The target is a DUF4355 domain-containing protein from Bacillota.

Target sequence: MNAEQKAEYQRKQTEEKLAKREAEVTRRELMAEAKVQLADKGLPVGLAAVLDYTGADECKTSIETVSKAFAEAVECAVNERMKGNPPKAGSPTGKKDPFLEGLGV

Starting minibinder: SEEEEEKKEKKLKKILKTLLEAMVDWLIENGLIEDEEDDEDYEVEINGVKVEFKNKKLVKKLFEYFPENVIEKVFNILKKLLKISKN

In silico complex, binder last:
Amino acid sequence: MNAEQKAEYQRKQTEEKLAKREAEVTRRELMAEAKVQLADKGLPVGLAAVLDYTGADECKTSIETVSKAFAEAVECAVNERMKGNPPKAGSPTGKKDPFLEGLGV
Amino acid sequence: SEEEEEKKEKKLKKILKTLLEAMVDWLIENGLIEDEEDDEDYEVEINGVKVEFKNKKLVKKLFEYFPENVIEKVFNILKKLLKISKN
């Protein structure tokens, strides 16, 4: 390896180090913003640990995907609990509904 | 590569552990369960991914509130989001 090849190699290494530093700064900035957005949505900020921070678009998509998935899980959990506890008060009981009367249920 | 496969498996374990902890935290923050101390370790397995959870009582309450199939669906969505699983 001649001196010219060594100089070029060192230049590429320096450029790689700068790119890694820039990506790390971007990752930290995106994670801080993601924590704010998760908190605003009422989601645990610990979910920031599993988002994609390779870029702003990837971060936005991962926040949206995680938020939707978690909301569906909450909705399913709420629906299961309502099935297990029949309503006692504030619900009409046994009154005929013209639509339901036709179905026999 | 095998090195990428190992990194993906570590990510899967981290994702699952983070998801379970987040769901427990959500339940506690909304007053749906109480935060109880329990030093008993419990292993949770979803889709072949195993993680240790330090509070067995909270994990049991979590599964009473969030059915395992719902947790599995969320975990599968997270795996697809991060492009970790080929399945």

All structures are modelled, and each binding outcome is predicted from the modelled interface rather than measured.

## Round 1

In the A22→F + W26→I + Y65→E + L82→K variant, predicted binding is greatly weakened. Originally, binder A22 and W26 share target P44, W26 also covers target F70 and V74, and Y65 and L82 meet target R81 and V50, respectively. The variant cannot be placed reliably, so crowding and lost aromatic packing are only possible causes.

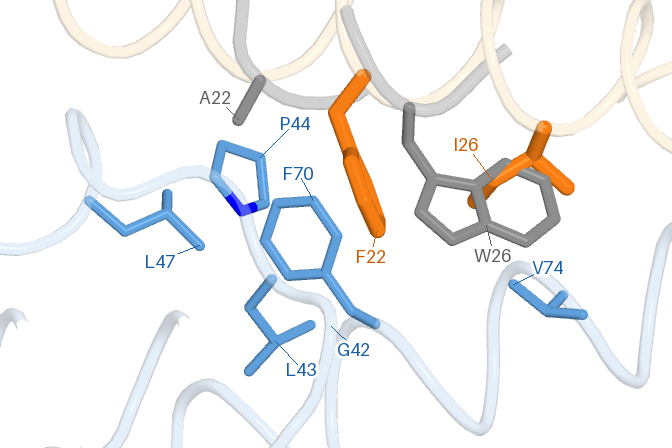
A22→F and W26→I (old side chains gray, new orange) beside target P44, L47, F70 and V74 (blue). The close-ups each come from a single predicted structure, whose polar contacts are dashed; the text counts only contacts that most of the models share.

## Round 2

Consider T18→V + A22→V + D25→E + V74→E, which leaves predicted binding about the same. In binder helix 1, V18 adds target A49, V22 adds target G46 and F70, and E25 settles against target P44. Binder E74 hydrogen-bonds to the backbone of target F70. These extra contacts bring no evident benefit, and the starting design stays.

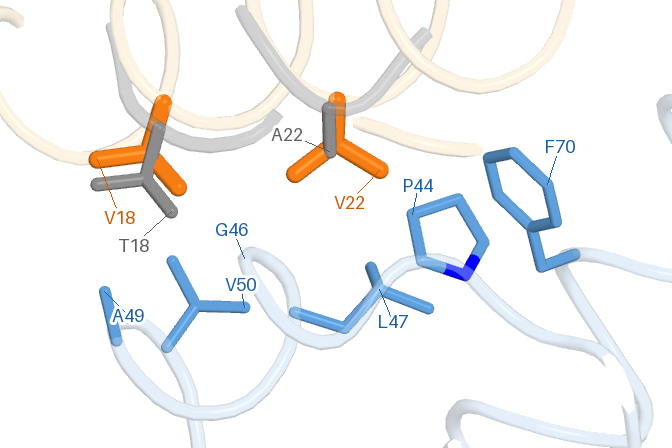
A22→V and T18→V beside target G46, A49, V50 and F70.

## Round 3

Relative to the current lead, V74→T + L78→I + L81→V makes the predicted interaction stronger. In binder helix 3, T74 keeps target A69. Whereas L78 only grazes target V66, I78 rests against target V50 and V66, and V81 extends from target S62 to T65 and V66. Binder L19 and A22 also gain target F70, suggesting that the β-branched replacements let both helices sit more snugly. All three substitutions are carried forward.

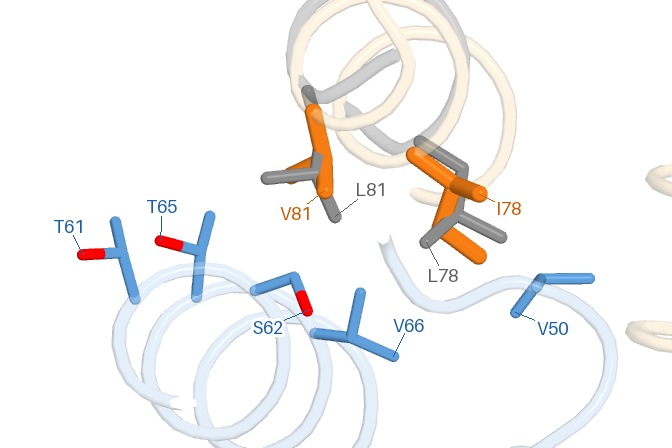
L81→V and L78→I beside target V50, S62, T65 and V66.

## Round 4

The K14→I + I15→V + L19→F + F66→M variant is predicted to bind far more weakly than the current lead. Binder position 14 stays off the interface, while 15, 19 and 66 keep their partners. Binder A22 loses target F70, perhaps displaced by the bulkier F19, but W26 gains a hydrogen bond to the backbone of target G42. The contacts do not explain so large a decline.

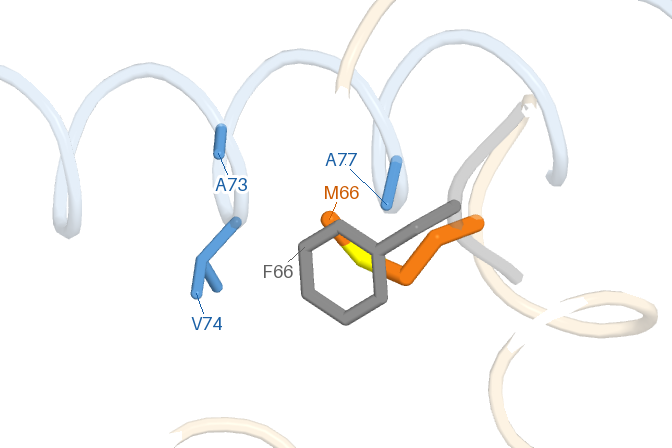
F66→M beside target A73, V74 and A77.

## Round 5

In the T18→V + D35→P variant, the predicted interaction is essentially preserved. Valine replaces a hydroxyl with a methyl and touches target A49 as well as V50, while binder loop position 35 has no steady partner either way. Neither substitution is kept.

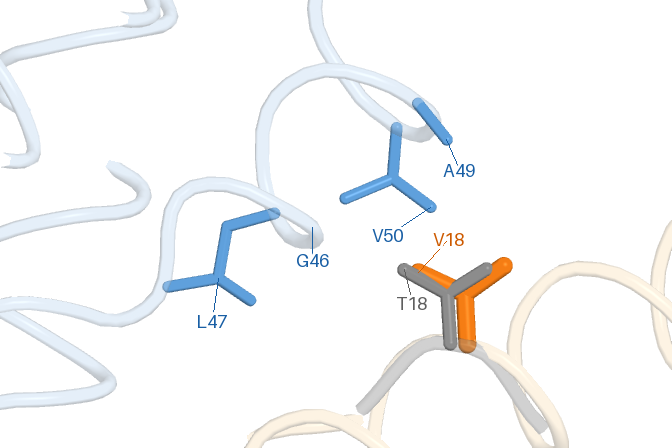
T18→V beside target A49 and V50.

## Round 6

Consider L19→M + A22→R + Y65→I, which sharply worsens predicted binding. In the current lead, L19 and A22 share target F70, A22 also meets target P44 and L47, and Y65 lies against target R81. No dependable pose emerges, plausibly because a long, charged arginine fits poorly in alanine's nonpolar site.

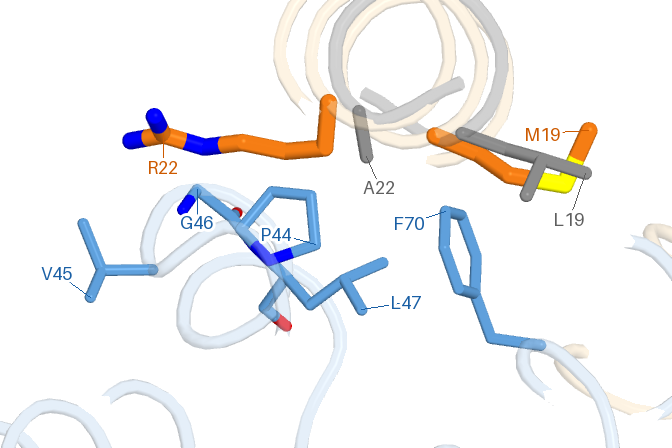
A22→R and L19→M, overlaid on the earlier pose, beside target P44, L47 and F70.

## Round 7

Relative to the current lead, F66→W + V70→L makes the predicted interaction weaker. Binder W66 keeps target V74 and A77, and L70 keeps target C76, but both lose target A73. The larger side chains may hinder close approach to this alanine-rich helix face.

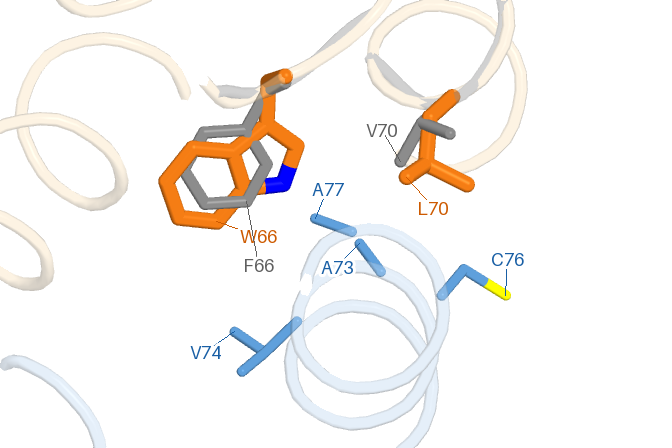
F66→W and V70→L beside target A73, V74, C76 and A77, with the old binder overlaid on the new pose.

## Round 8

The E64→D + Y65→I + K73→R + V81→I variant is a weaker predicted binder than the current lead. Binder I65 and R73 keep their predecessors' contacts, but position 64 loses a backbone hydrogen bond to target R81. Binder positions 78 and 81 both lose target V66, A22 loses target F70, and L82 loses target L51. Together, these losses suggest a looser fit.

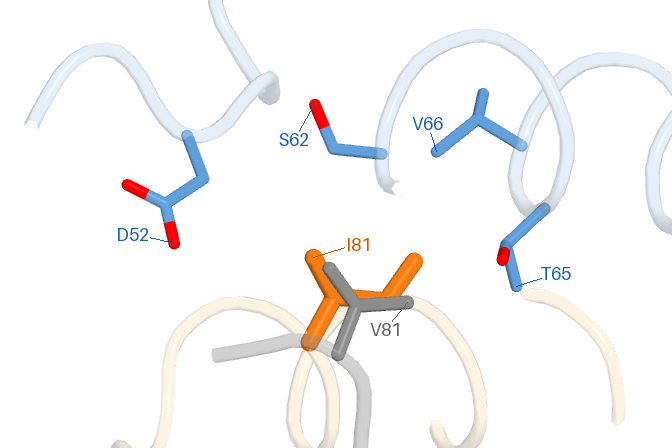
V81→I beside target S62, T65 and V66.

## Round 9

In the D25→A + V81→S + L82→E variant, predicted binding is roughly preserved. Binder A25 still meets target P44, S81 retains only target T65, and E82 keeps target V50 but loses L51. The end of helix 3 apparently tolerates polar residues. The current lead stands.

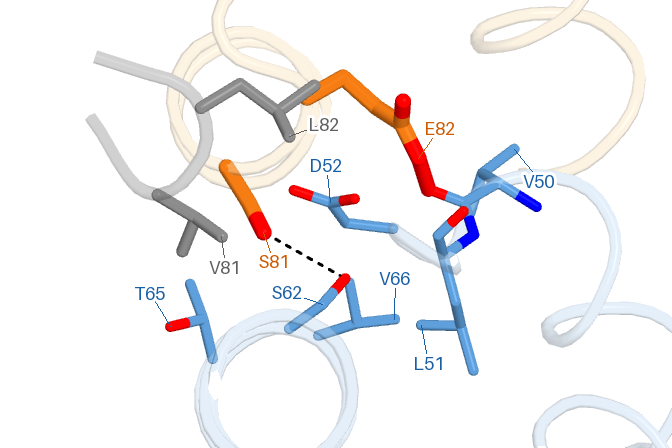
V81→S and L82→E beside target V50, L51, S62, T65 and V66.

## Round 10

Consider L19→K + I78→Y, which greatly worsens predicted binding. Beforehand, binder L19 contacts target F70, and I78 contacts target V50 and V66. The variant's placement is uncertain, but a charge at the first hydrophobic site or a bulky ring at the second could disrupt packing.

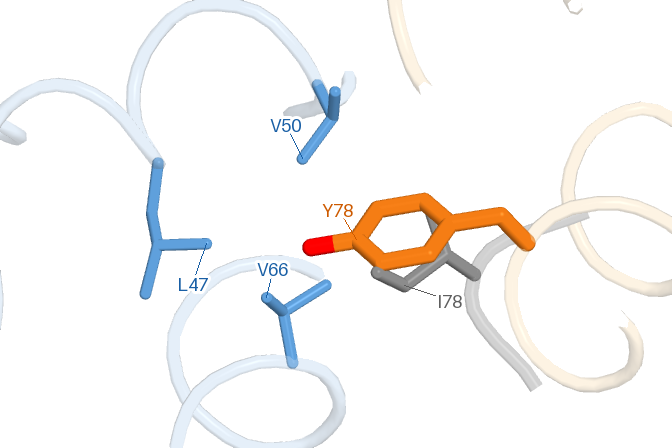
I78→Y, overlaid on the earlier pose, beside target L47, V50 and V66.

## Round 11

Relative to the current lead, L12→R + K86→N makes the predicted interaction stronger. Neither binder position, 12 in helix 1 or 86 in the terminal loop, steadily touches the target before or after, so contacts do not explain the gain. Both substitutions are carried forward.

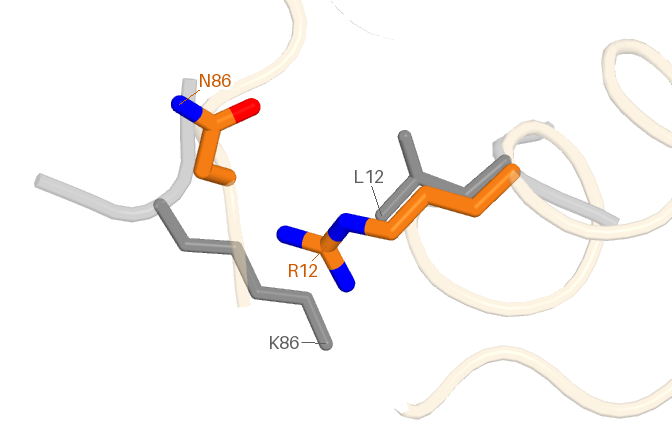
L12→R and K86→N, with no target residue close enough to draw.

## Round 12

The T18→V + L32→Y + V70→A + L82→N variant is a stronger predicted binder than the current lead. Binder V18 adds target A49, loop residue Y32 reaches target M82, and N82 trades packing for a hydrogen bond to the backbone of target V50. The smaller A70 keeps target A73 and cedes target C76 to binder P67, while binder K73 forms a salt bridge with target E72. All four are kept; none can be credited alone, although T18→V has already appeared twice without a gain.

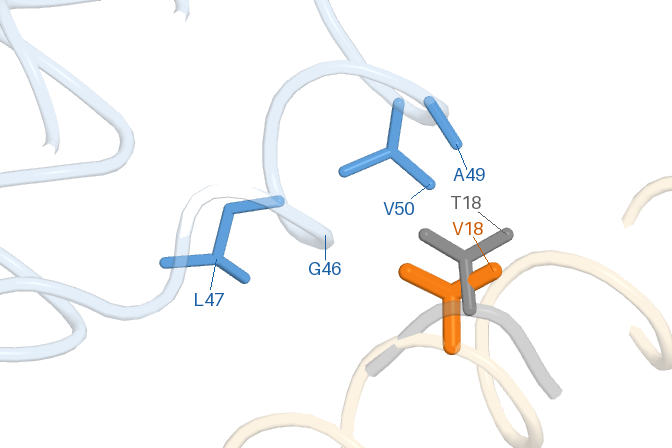
T18→V beside target G46, L47, A49 and V50.

## Round 13

In the E29→Q + V51→A + E68→I variant, the predicted interaction is about unchanged. None of the original binder residues has a steady target partner, and afterwards only Q29 brushes target G42 and P44. These positions appear peripheral, and the substitutions are dropped.

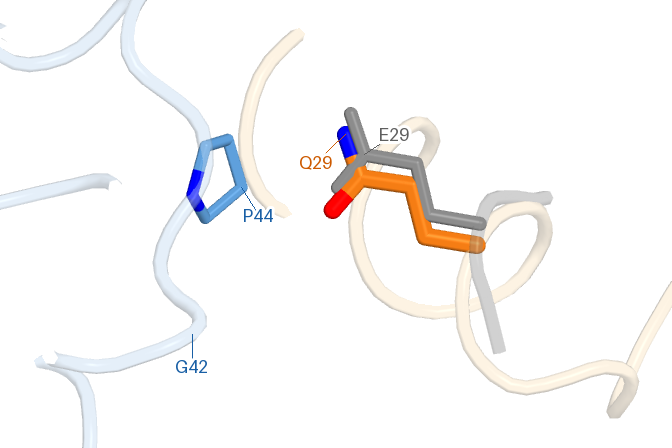
E29→Q beside target G42 and P44.

## Round 14

Consider F66→Y + A70→S, which leaves predicted binding largely alone. Each substitution adds a hydroxyl without changing partners: Y66 covers target A73, V74 and A77, and S70 meets target A73. Similar shapes probably account for the tolerance. Neither is adopted.

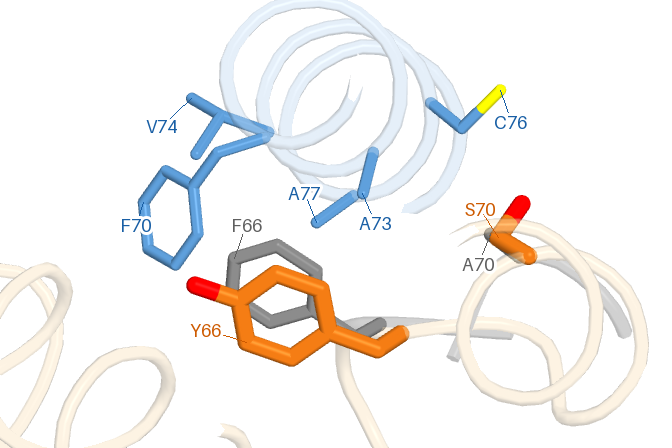
F66→Y and A70→S beside target A73, V74 and A77.

## Round 15

Relative to the current lead, Y32→L + Y65→L + T74→V makes the predicted interaction neither clearly stronger nor weaker. Binder L32 exchanges target M82 for F99 and G102, L65 gains target F99 and a backbone hydrogen bond to target R81, and V74 keeps target A69. Losses in binder helix 1, against target V50 and F70, may offset these gains. The current lead is retained.

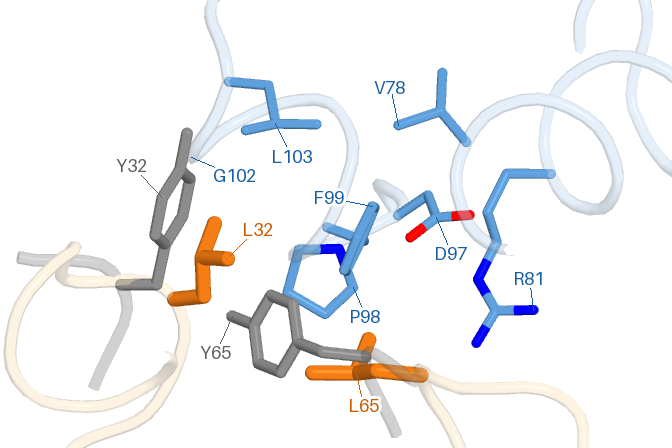
Y65→L and Y32→L beside target R81, F99 and G102.

## Round 16

The L19→F + A70→R + V81→A + K83→M variant is predicted to bind far more weakly than the current lead. Binder F19 keeps target F70 and R70 adds target C76, but A81 loses target S62 and V66. Two salt bridges disappear, from binder K83 to target D52 and binder K73 to target E72. These losses may outweigh new contacts, including a hydrogen bond from binder S85 to target D52. L19→F, shared with round 4, may also contribute.

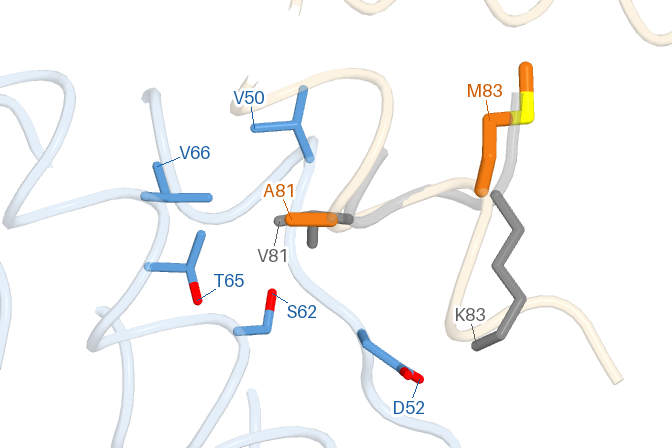
V81→A and K83→M beside target D52, S62, T65 and V66.

## Round 17

In the E29→D + E64→D + Y65→K + F66→N variant, predicted binding is greatly weakened. In the current lead, E29 has no steady partner, E64 and Y65 skim target R81, and F66 covers target A73, V74 and A77. Removing the F66 ring or placing lysine near target R81 could be responsible, but the modelled complex is too uncertain to tell.

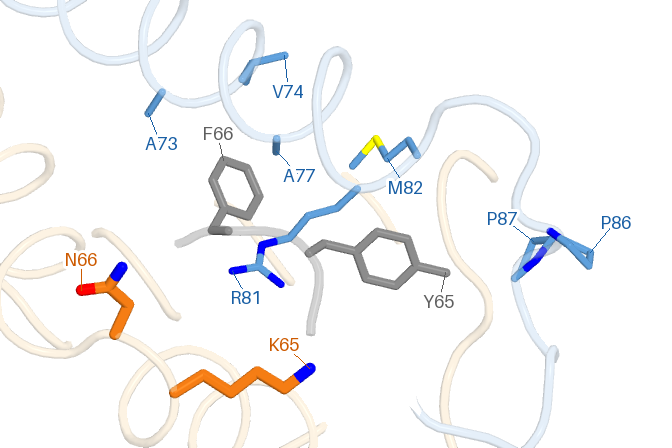
F66→N and Y65→K, overlaid on the earlier pose, beside target A73, V74, A77 and R81.

## Final design

The best design combines the substitutions of rounds 3, 11 and 12. It has a confidently modelled interface and is predicted to bind far better than the start.

Final sequence: SEEEEEKKEKKRKKILKVLLEAMVDWLIENGYIEDEEDDEDYEVEINGVKVEFKNKKLVKKLFEYFPENAIEKTFNIIKKVNKISNN

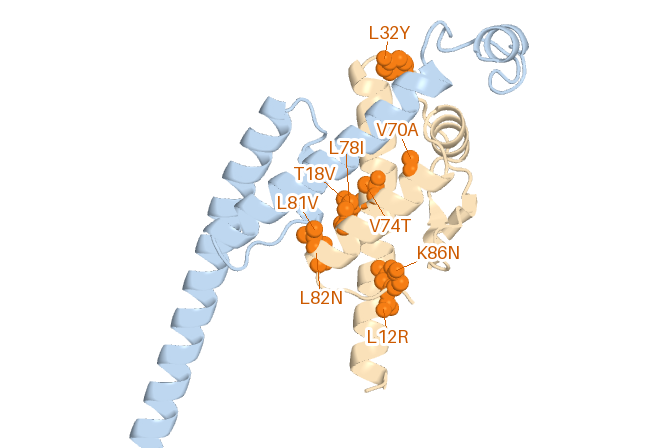
The final complex, with the target pale blue, the binder pale orange and side chains that differ from the start as orange spheres.

The predictions favor a closely fitted, mostly nonpolar surface built from two binder helices and nearby loops. In helix 1, I15 and V18 cover target V50, while L19, a small residue at 22, M23 and aromatic W26 surround target F70. In the loops, phenylalanine or tyrosine at 66 suits target A73, V74 and A77, and Y32 reaches target M82. In helix 3, the preference is for alanine or serine at 70 against target A73, and β-branched residues at 74, 78 and 81 along target A69, V66 and T65. Polar contacts flank this core: binder K73 and K83 pair with target E72 and D52, and N82 hydrogen-bonds to the backbone of target V50.

Because every round combines substitutions, individual preferences remain inferences. The predictions argue against aromatic or charged residues at binder position 19, large residues at 22 or 70, tyrosine at 78, and removal of the rings at 26 or 66.